Client: The target is the Nif11 domain/cupin domain protein from Peptoniphilaceae. The surface our antibody covers is a run of exposed loops beside several strands. The loops are rich in acidic residues, with aromatic and small nonpolar ones among them, while the strands add arginines and a tryptophan. Here are the sequences, with each chain numbered sequentially as shown rather than by an antibody scheme.

Target sequence: MDKLYNIFKNIRFSSEDEIEEKIYEDDGIKVIRTMSLDQVTGFYDQDELEIVFLLKGKAQIEYEDGRRLDLGEGDSLVIRPHEIHRVSWQEEAVWLCIFRK

Starting design, heavy chain (HC) and light chain (LC) variable domains: VH: EVQLQESGPSLVKPSQTLSLTCSVTGDSVTDFDVSWIRKFPGNKLEYMGYIFYRGKTKYHPSLKSRISITRDTSKNQHYLQLSSVTTEDTATYYCANFTLKYWGEGTLVTVSA VL: DIVLTQSPATLSVTPGDSVSLSCRASQSVRRQLHWYQQKSHESPRLLIKYANRLESGIPSRFSGSGSGTDFTLSINSVETEDFGMYFCQQSLSLLYTFGGGTKLEIK

The two are predicted to dock like this:
């Protein structure tokens, strides 16, 4: 079965909210594309390990202790369970996000 | 050590614009997100909105047509303006940081004819 | 909006009692639930963040539990300084919302 998905196709942004699309999900993993014009996210305490790839645009991850990490195209980051973080700014960002349940 | 202090008039007439200032000390205004929250008589808390340290804002939809949150980075001050007030806007107004850990002392604003 | 319902509205206790306060969300807020204390003429004070993380400087008699929609703030052996209002707040949505509060008062 061919389940072709092109992460660079149909990129779109909303001024109101980030746009999330589920690419795949089972009992072990969830894979999504997130498309973000300029949104600031909340700080999250999540149970899942998360691996993010910034595929287009620019963004900044901020941790609860105030440490800030700038990301450019092609950067990836592992966010461990319960590692409190937010996206503190971003510019037309396209993310691939992988959650291990 | 972050300290926040609200200031502004305690009495505003209906149809006027409520204007408040939040002064932030102990941190740079350019790196500090400010939230505005109000507590109505009867202890109901309402999150009004925020301004992020790079200047982006987000407002509660019910207030979006009347609210403005701005800042002056040279003065370490943030401002709340709420236009066309009614008596239902009588509340204690607080400024706080983004995560609502640091709060100002609050200022009571009464909207009365 | 995510509605947070706190119960009971008022809880009357004697110092030394142990108590539990409830917060129920209209939809899952995962762990994004925080607890505040507000005494008369004071600003809210953060007690518990992310359901069960005790904020620095808060006495260990305070604890939180729950996830999803049902959350509890527990106070072991209430002290006279603990009387006041308690609010829950969710941060799953950036349009933060608060519960209606529980008043903890002396019996």
């Amino acid at each position: 079965m061919d389940k072709l998905y092109n992460i660079f196709k149909n990129i779109r942004f909303s001024s109101e909210d980030e746009i999330e699309e589920k690419i795949y999900e089972d009992d072990g993993i969830k894979v999504i594309r997130t498309m973000s014009l300029d949104q600031v996210t909340g700080f999250y305490d999540q149970d899942e390990l998360e691996i993010v790839f910034l595929l287009k645009g620019k963004a900044q991850i901020e941790y609860e202790d105030g440490r800030r990490l700038d990301l450019g195209e092609g950067d990836s980051l592992v966010i461990r369970p319960h590692e409190i973080h937010r996206v503190s700014w971003q510019e037309e960002a396209v993310w691939l996000c992988i959650f291990r349940k | 050590e972050v300290q926040l202090q609200e200031s502004g008039p305690s009495l505003v007439k209906p149809s006027q614009t409520l204007s408040l200032t939040c002064s932030v000390t102990g941190d740079s205004v350019t790196d500090f997100d400010v939230s505005w929250i109000r507590k109505f008589p009867g202890n109901k808390l309402e999150y009004m909105g925020y301004i992020f340290y790079r200047g982006k804002t987000k407002y509660h939809p019910s207030l979006k047509s009347r609210i403005s949150i701005t800042r002056d980075t040279s003065k370490n001050q943030h401002y709340l303006q709420l236009s066309s007030v009614t008596t239902e806007d009588t509340a204690t107004y607080y400024c706080a940081n983004f995560t609502l850990k640091y709060w100002g002392e609050g200022t009571l604003v009464t909207v009365s004819a | 909006d995510i509605v947070l319902t706190q119960s009971p509205a008022t809880l009357s206790v004697t110092p030394g009692d142990s108590v539990s306060l409830s917060c129920r969300a209209s939809q899952s807020v995962r762990r994004q639930l925080h607890w505040y204390q507000q005494k008369s003429h004071e600003s809210p004070r953060l007690l518990i963040k992310y359901a069960n993380r005790l904020e620095s400087g808060i006495p260990s008699r305070f604890s939180g539990s729950g996830s999803g929609t049902d959350f509890t703030l527990s106070i072991n052996s209430v002290e006279t300084e603990d009387f006041g209002m308690y609010f829950c707040q969710q941060s799953l949505s950036l349009l933060y919302t608060f519960g209606g509060g529980t008043k903890l008062e002396i019996k």

Consultant: In the starting model, HC covers the strand side. HC Asp31 and Asp33 pair with the target's Arg68 and Arg86, HC Phe52 packs on Val40, Ser88 and Trp89, and HC Phe98 sits on Gly42, Phe43 and Arg86. LC covers the acidic loops: its Arg30, Arg31 and Arg53 pair with Glu48, Asp47 and Asp45, and LC Tyr50 rests on Phe43, Asp45 and Ile84. One caution covers everything that follows: the structures and the effects on binding are all computed, and no experiment has checked them.

Client: Start with LC Gln32Tyr, in CDR-L1. Is this mutant worth pursuing for binding?

Consultant: No, it is predicted to bind worse. In the template, LC Gln32 packs on Tyr44, and its side chain hydrogen-bonds to the backbone of Phe43 and Asp45. Tyr32 still packs on Tyr44 and reaches the backbone of Asp45, but loses Phe43. Nearby, LC Arg30 and Arg31 lose their salt bridges with Glu48 and Asp47. The larger ring probably disturbs its neighbours. The template stays as it is.

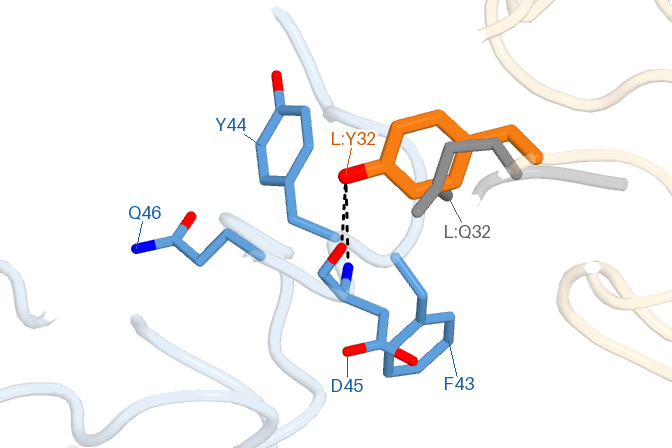
Close-up of LC Gln32Tyr, with the old side chain in gray, the new one in orange and the target's Phe43, Tyr44, Asp45 and Gln46 in blue. Here and below, any dashes link polar atoms that lie close in one sampled model; the text goes by what most predictions agree on, which may be fewer bonds.

Client: Next, LC Arg30Lys, also in CDR-L1. Statement: this mutation would impair recognition of the target. True?

Consultant: Not true; recognition is predicted to stay about the same. Arg30 forms a salt bridge with the target's Glu48, and Lys30 makes no lasting contact, although it keeps the positive charge. The salt bridge between HC Arg54 and Glu91 also disappears. Since the prediction hardly moves, the Glu48 pairing probably adds little here. The template is unchanged.

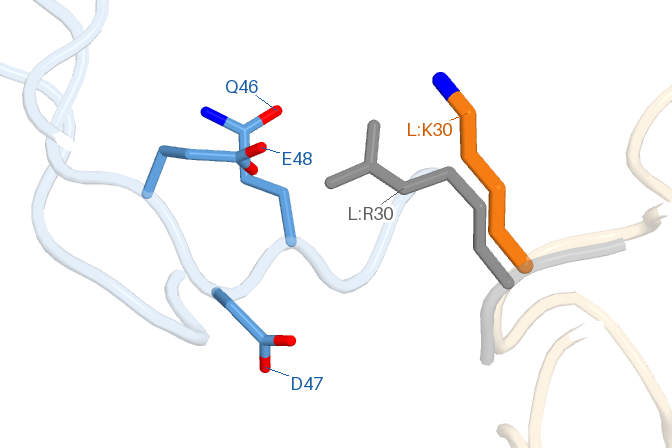
Close-up of LC Arg30Lys near the target's Gln46, Asp47 and Glu48.

Client: HC Tyr53Arg, in CDR-H2. True or false: this mutant binds the target less tightly than the template does.

Consultant: False; binding is predicted to be roughly equal. HC Tyr53 hydrogen-bonds to Gln60 and packs on Arg68. Arg53 still packs on Arg68 and gains a salt bridge with Glu62, but it brings a positive charge close to both Arg68 and Arg86. The new attraction and the new repulsion plausibly offset each other. We keep the template with Tyr53.

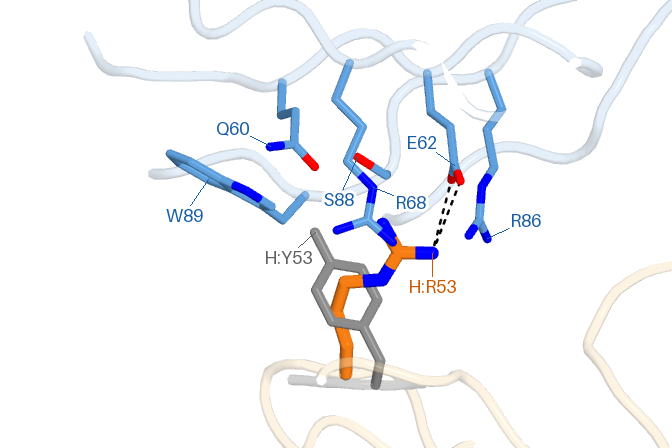
Close-up of HC Tyr53Arg, with the target's Gln60, Glu62, Arg68, Arg86, Ser88 and Trp89.

Client: Now a double mutant: HC Arg54Tyr in CDR-H2 with LC Tyr50Phe in CDR-L2. Indicate the direction of any change in binding.

Consultant: Upward: binding is predicted to improve. HC Arg54 packs on Trp89 and pairs with Glu91. Tyr54 gives up that salt bridge, but packs on both Ser88 and Trp89 and hydrogen-bonds through its side chain to the backbone of Ser88. LC Phe50 keeps Tyr50's contacts with Phe43, Asp45 and Ile84 and adds Tyr44. Aromatic side chains suit this mixed surface, which may be why the pair helps, but the two mutations are not separated, so neither earns the credit alone. This double mutant becomes the template.

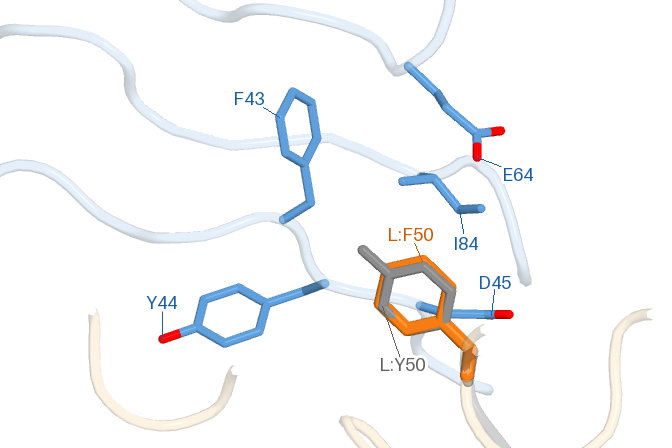
Close-up of LC Tyr50Phe, with the target's Phe43, Tyr44, Asp45, Glu64 and Ile84.

Client: On that new template, LC Phe50Val. Is it likely to gain or lose affinity for the target?

Consultant: Likely to lose affinity, and by a large margin in the predictions. LC Phe50 packs on Phe43, Tyr44, Asp45 and Ile84. With Val50 the model no longer settles on a placement it trusts, so there are no new contacts to read. Valine is smaller and has no ring, so it probably cannot fill the space that phenylalanine does. Phe50 stays.

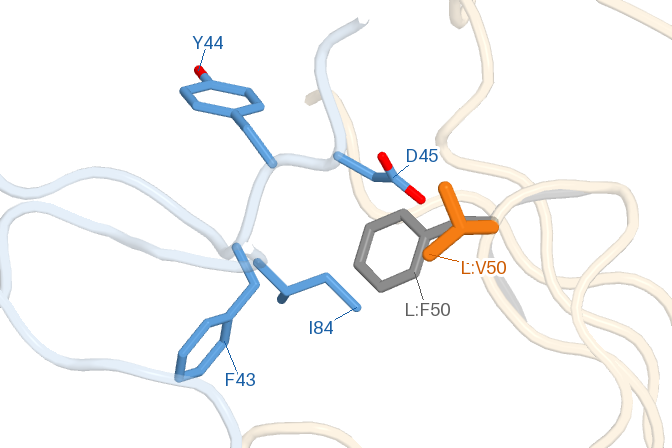
Close-up of LC Phe50Val, with the mutant laid onto the earlier design's pose beside the target's Phe43, Tyr44, Asp45 and Ile84.

Client: A triple mutant: HC Asp33Glu in CDR-H1, with LC Arg30Lys and LC Gln32Asn in CDR-L1. Is it worth pursuing for binding?

Consultant: No, it is predicted to bind worse. HC Asp33 pairs with both Arg68 and Arg86, though it also sits near the like-charged Glu62. Glu33 keeps only Arg86. HC Asp31 loses its backbone hydrogen bond to Arg68 as well. LC position 30 has no lasting contact before or after, and LC position 32 has only a light touch on the Phe43 to Asp45 loop either way. Weaker engagement of Arg68 is a plausible cause, but three mutations arrive together. The template holds.

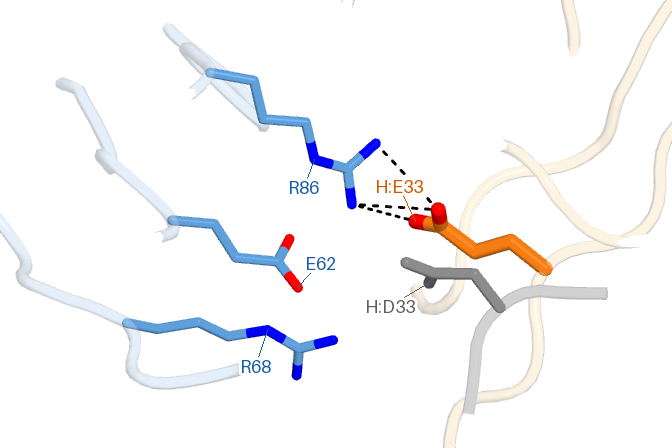
Close-up of HC Asp33Glu, with the target's Glu62, Arg68 and Arg86.

Client: HC Phe52Leu, in CDR-H2. Statement: this mutation would impair recognition of the target. True?

Consultant: Not true; recognition is predicted to hold steady. HC Phe52 packs on Val40 and Arg86. Leu52 keeps Val40 and lets go of Arg86, while HC Lys56 now packs on Val40 too. Leucine is still greasy enough to cover a valine, which probably explains the tolerance. Phe52 remains in the template.

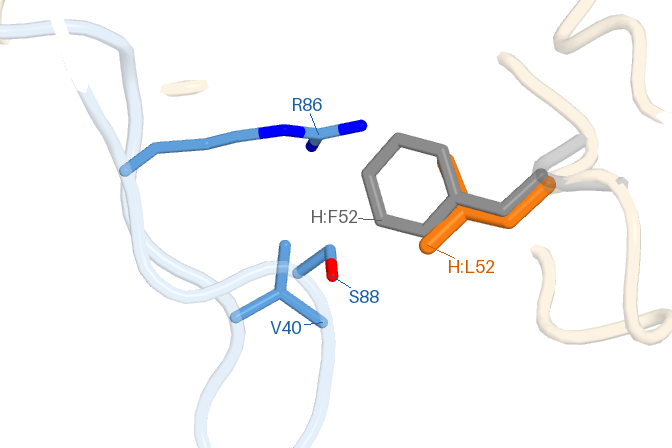
Close-up of HC Phe52Leu, with the target's Val40, Arg86 and Ser88.

Client: HC Asp33Glu with LC Gln32Asn, this time leaving LC Arg30 alone. True or false: this mutant binds less tightly than the template does.

Consultant: True, it is predicted to bind less tightly. Glu33 again keeps Arg86 and loses Arg68. LC Asn32 does gain a side-chain hydrogen bond to the backbone of Phe43, and LC Arg30 pairs with Glu48, yet the prediction still falls. So LC Arg30Lys is not needed to produce the decline. Which of the two remaining mutations matters more is open. No change to the template.

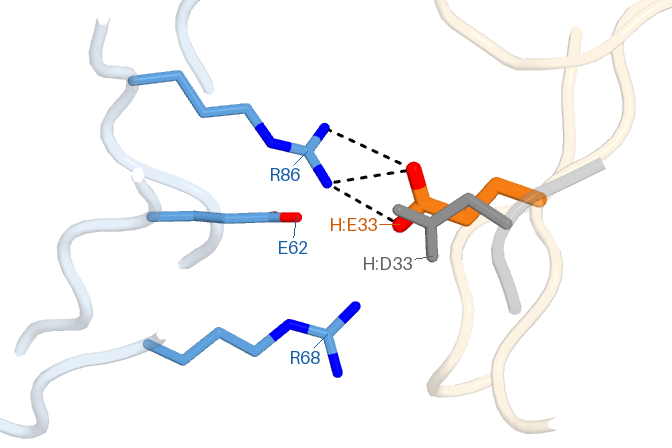
Close-up of HC Asp33Glu in this double mutant, with the target's Glu62, Arg68 and Arg86.

Client: HC Thr99Leu in CDR-H3 together with LC Arg30Tyr in CDR-L1. Which direction does binding move?

Consultant: No directional change is predicted. HC Thr99 packs on Phe43; Leu99 does the same and also reaches Glu64. LC position 30 makes no lasting contact as either arginine or tyrosine. The extra leucine contact is with a charged residue, where a greasy side chain probably gains little. The template carries on as before.

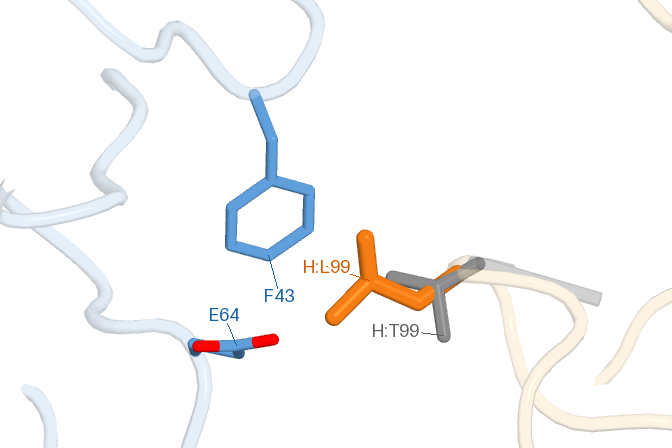
Close-up of HC Thr99Leu, with the target's Phe43 and Glu64.

Client: Another triple: HC Tyr53Asn, HC Thr99Ser and LC Arg31Glu. Is it likely to gain or lose affinity?

Consultant: Likely to lose affinity, and heavily, according to the predictions. In the template, HC Tyr53 hydrogen-bonds to Gln60 and packs on Arg68, HC Thr99 packs on Phe43, and LC Arg31 pairs with Asp47. The mutant has no reliable modelled placement, so its own contacts cannot be described. Turning LC position 31 negative beside an acidic loop should be unfavorable, but the blame cannot be divided among the three. The template stands.

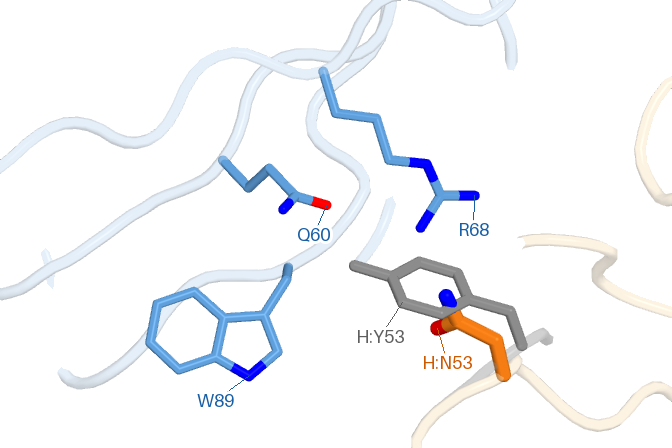
Close-up of HC Tyr53Asn, with the target's Gln60, Arg68 and Trp89.

Client: HC Asp31Asn, HC Tyr53Gln and HC Phe98Tyr, one in each heavy-chain CDR. Is this mutant worth pursuing for binding?

Consultant: No, it is predicted to bind far worse. HC Asn31 keeps the backbone hydrogen bond to Arg68 but, being uncharged, loses the salt bridge. HC Gln53 gives up Gln60 and the packing on Arg68 for a hydrogen bond to Arg68. HC Tyr98 packs on Phe43 and Arg86 just as Phe98 does. HC Tyr54 also loses its contacts with Ser88. Weaker hold on Arg68 probably contributes, though the mutations are not tested apart. The template is kept.

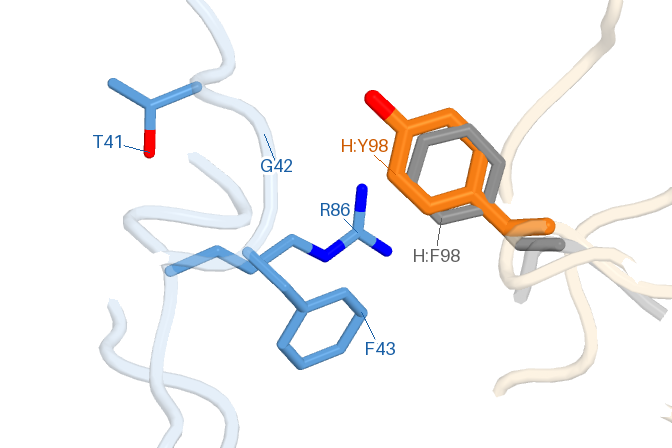
Close-up of HC Phe98Tyr, with the target's Thr41, Gly42, Phe43 and Arg86.

Client: HC Tyr54Ser, HC Thr99Val and LC Phe50Thr. Statement: this combination would impair recognition of the target. True?

Consultant: True, recognition is predicted to be badly impaired. Two aromatic side chains go at once: HC Tyr54, which covers Ser88 and Trp89, and LC Phe50, which covers Phe43 through Asp45 and Ile84. Again the model offers no dependable placement for the mutant. Losing that much ring surface is a likely cause, and the result agrees with LC Phe50Val, but this test does not isolate any one position. The template is untouched.

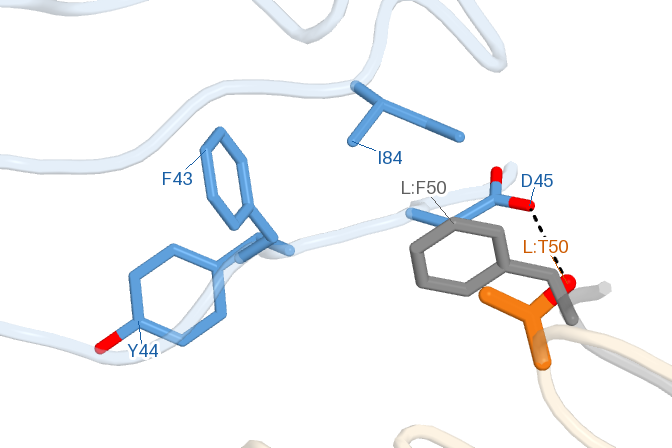
Close-up of LC Phe50Thr, with the target's Phe43, Tyr44, Asp45 and Ile84.

Client: HC Asp33Glu and LC Gln32Asn again, now joined by HC Phe52Leu. True or false: this mutant binds less tightly than the template does.

Consultant: False; it is predicted to bind more tightly. HC Glu33 keeps Arg86 and loses Arg68, as before. HC Leu52 stays on Val40, where HC Lys56 joins it while also pairing with Asp38. LC Asn32 now packs on Tyr44, and its side chain hydrogen-bonds to the backbone of Asp45. The comparison is instructive: Phe52Leu alone is neutral and the other two without it are worse, so the benefit belongs to the combination. The contacts do not show why. This triple mutant becomes the template.

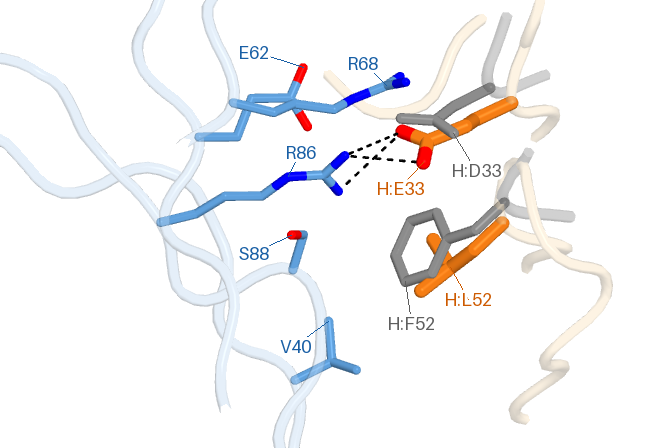
Close-up of HC Asp33Glu and HC Phe52Leu, with the target's Val40, Glu62, Arg68, Arg86 and Ser88.

Client: On this template, LC Arg30Lys by itself. Which direction does binding move?

Consultant: No directional change is predicted. Arg30 pairs with Glu48 here, and Lys30 makes no steady contact. As in the starting design, losing this salt bridge costs little, perhaps because the pairing is exposed to water. Arg30 stays in the template.

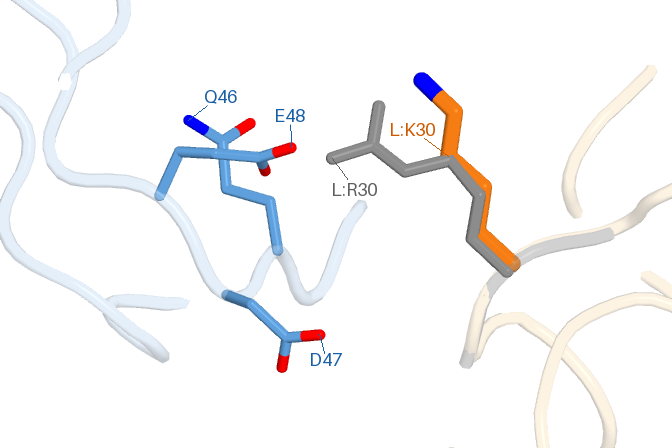
Close-up of LC Arg30Lys on the newer template, with the target's Gln46, Asp47 and Glu48.

Client: LC Arg30Lys with LC Ser93Glu, the second in CDR-L3. Is it likely to gain or lose affinity?

Consultant: Likely neither; affinity is predicted to hold. Lys30 loses the Glu48 salt bridge once more, and LC position 93 has no lasting contact with the target as serine or as glutamate. A side chain that meets nothing has little to change. The template remains.

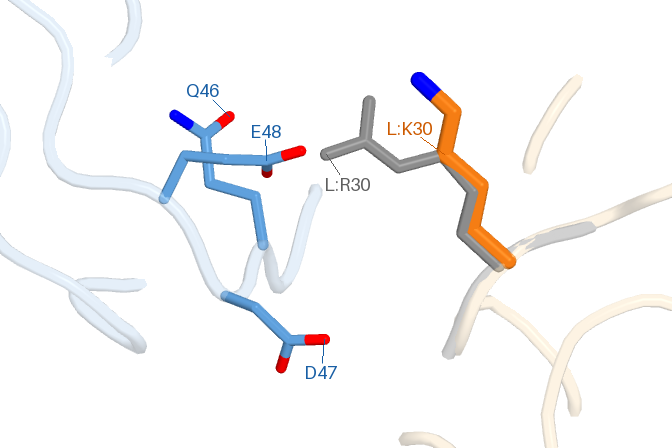
Close-up of LC Arg30Lys from the double mutant, with the target's Gln46, Asp47 and Glu48.

Client: HC Tyr54Arg with LC Asn32Tyr. Is this mutant worth pursuing for binding?

Consultant: No, it is predicted to bind far worse. HC Arg54 still packs on Trp89 and gains a salt bridge with Glu91, but loses Tyr54's hydrogen bond to the backbone of Ser88. LC Tyr32 keeps the listed contacts of Asn32, with Tyr44 and the backbone of Asp45. HC Phe98 also comes off Gly42. These changes look too small to account for so large a drop, and the two mutations are not separated. The template keeps Tyr54 and Asn32.

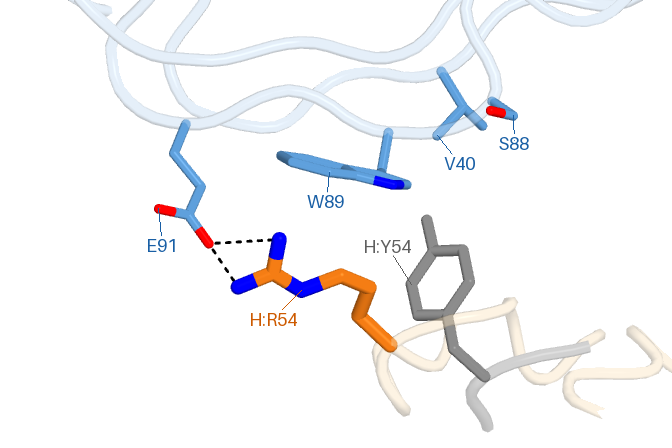
Close-up of HC Tyr54Arg, with the target's Val40, Ser88, Trp89 and Glu91.

Client: LC Leu92Gly, in CDR-L3. Statement: this mutation would impair recognition of the target. True?

Consultant: Not true; recognition is predicted to improve. LC Leu92 packs on Tyr44 and hydrogen-bonds to it through its own backbone, whereas Gly92 only grazes it. Around it, LC Arg30 gains a hydrogen bond to Tyr44, LC Arg31 trades its salt bridge with Asp47 for a hydrogen bond to His82, and LC Asn32 packs on Asp45. Removing the side chain may give these neighbours room to settle. This mutant becomes the template.

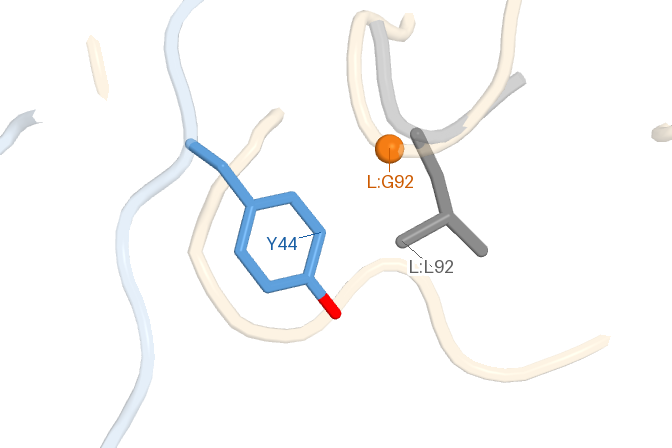
Close-up of LC Leu92Gly, with the target's Tyr44.

Client: Where does that leave us?

Consultant: That template is the best design overall, and it is predicted to bind far better than the starting one. It carries HC Asp33Glu, Phe52Leu and Arg54Tyr, with LC Gln32Asn, Tyr50Phe and Leu92Gly.

Best design, heavy and light variable domains: VH: EVQLQESGPSLVKPSQTLSLTCSVTGDSVTDFEVSWIRKFPGNKLEYMGYILYYGKTKYHPSLKSRISITRDTSKNQHYLQLSSVTTEDTATYYCANFTLKYWGEGTLVTVSA VL: DIVLTQSPATLSVTPGDSVSLSCRASQSVRRNLHWYQQKSHESPRLLIKFANRLESGIPSRFSGSGSGTDFTLSINSVETEDFGMYFCQQSGSLLYTFGGGTKLEIK

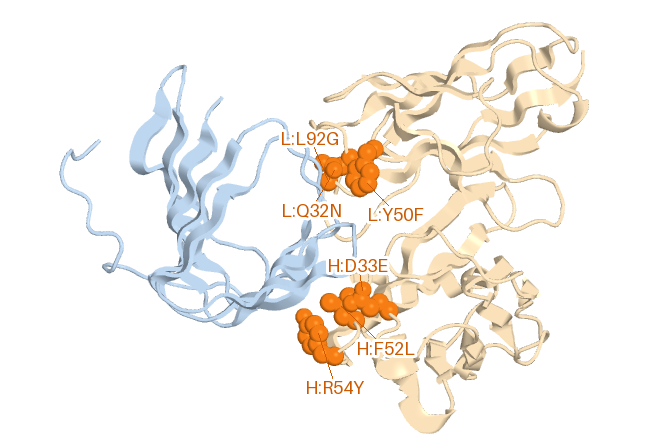
The whole final complex, with the target in pale blue, the binder in pale orange and the side chains that differ from the start as orange spheres.

Client: So what does this target want from a binder?

Consultant: The predictions favor an aromatic side chain at LC position 50, over Phe43, Asp45 and Ile84. This is the clearest lesson, since valine alone is ruinous there; whether phenylalanine beats tyrosine is untested in isolation. They also favor tyrosine at HC position 54, against Ser88 and Trp89, though every test there comes with another mutation.

HC position 33 should stay acidic to pair with Arg86. Glutamate pays off there only alongside HC Leu52 and LC Asn32. HC position 52 needs a greasy side chain on Val40, and either phenylalanine or leucine serves, depending on its partners. At LC position 32, a small polar asparagine works in the best combination, while tyrosine is worse in the starting design. Glycine suits LC position 92.

HC Tyr53, HC Phe98 and LC Arg31 are best left alone: arginine is tolerated at HC 53 in the starting design, but the other replacements at these three positions appear only in mutants that fail badly as a group. HC Lys56, facing Asp38, and LC Lys49 and Arg53, facing Glu64, match the target's acidic residues and are never varied. LC positions 30 and 93 look permissive, so they are places to adjust other properties rather than to seek affinity.

Avoid shrinking the aromatic at LC 50, avoid putting negative charge near the acidic loop, and avoid judging a mutation apart from its neighbours: HC Asp33Glu with LC Gln32Asn is predicted to hurt or help depending on what sits at HC 52.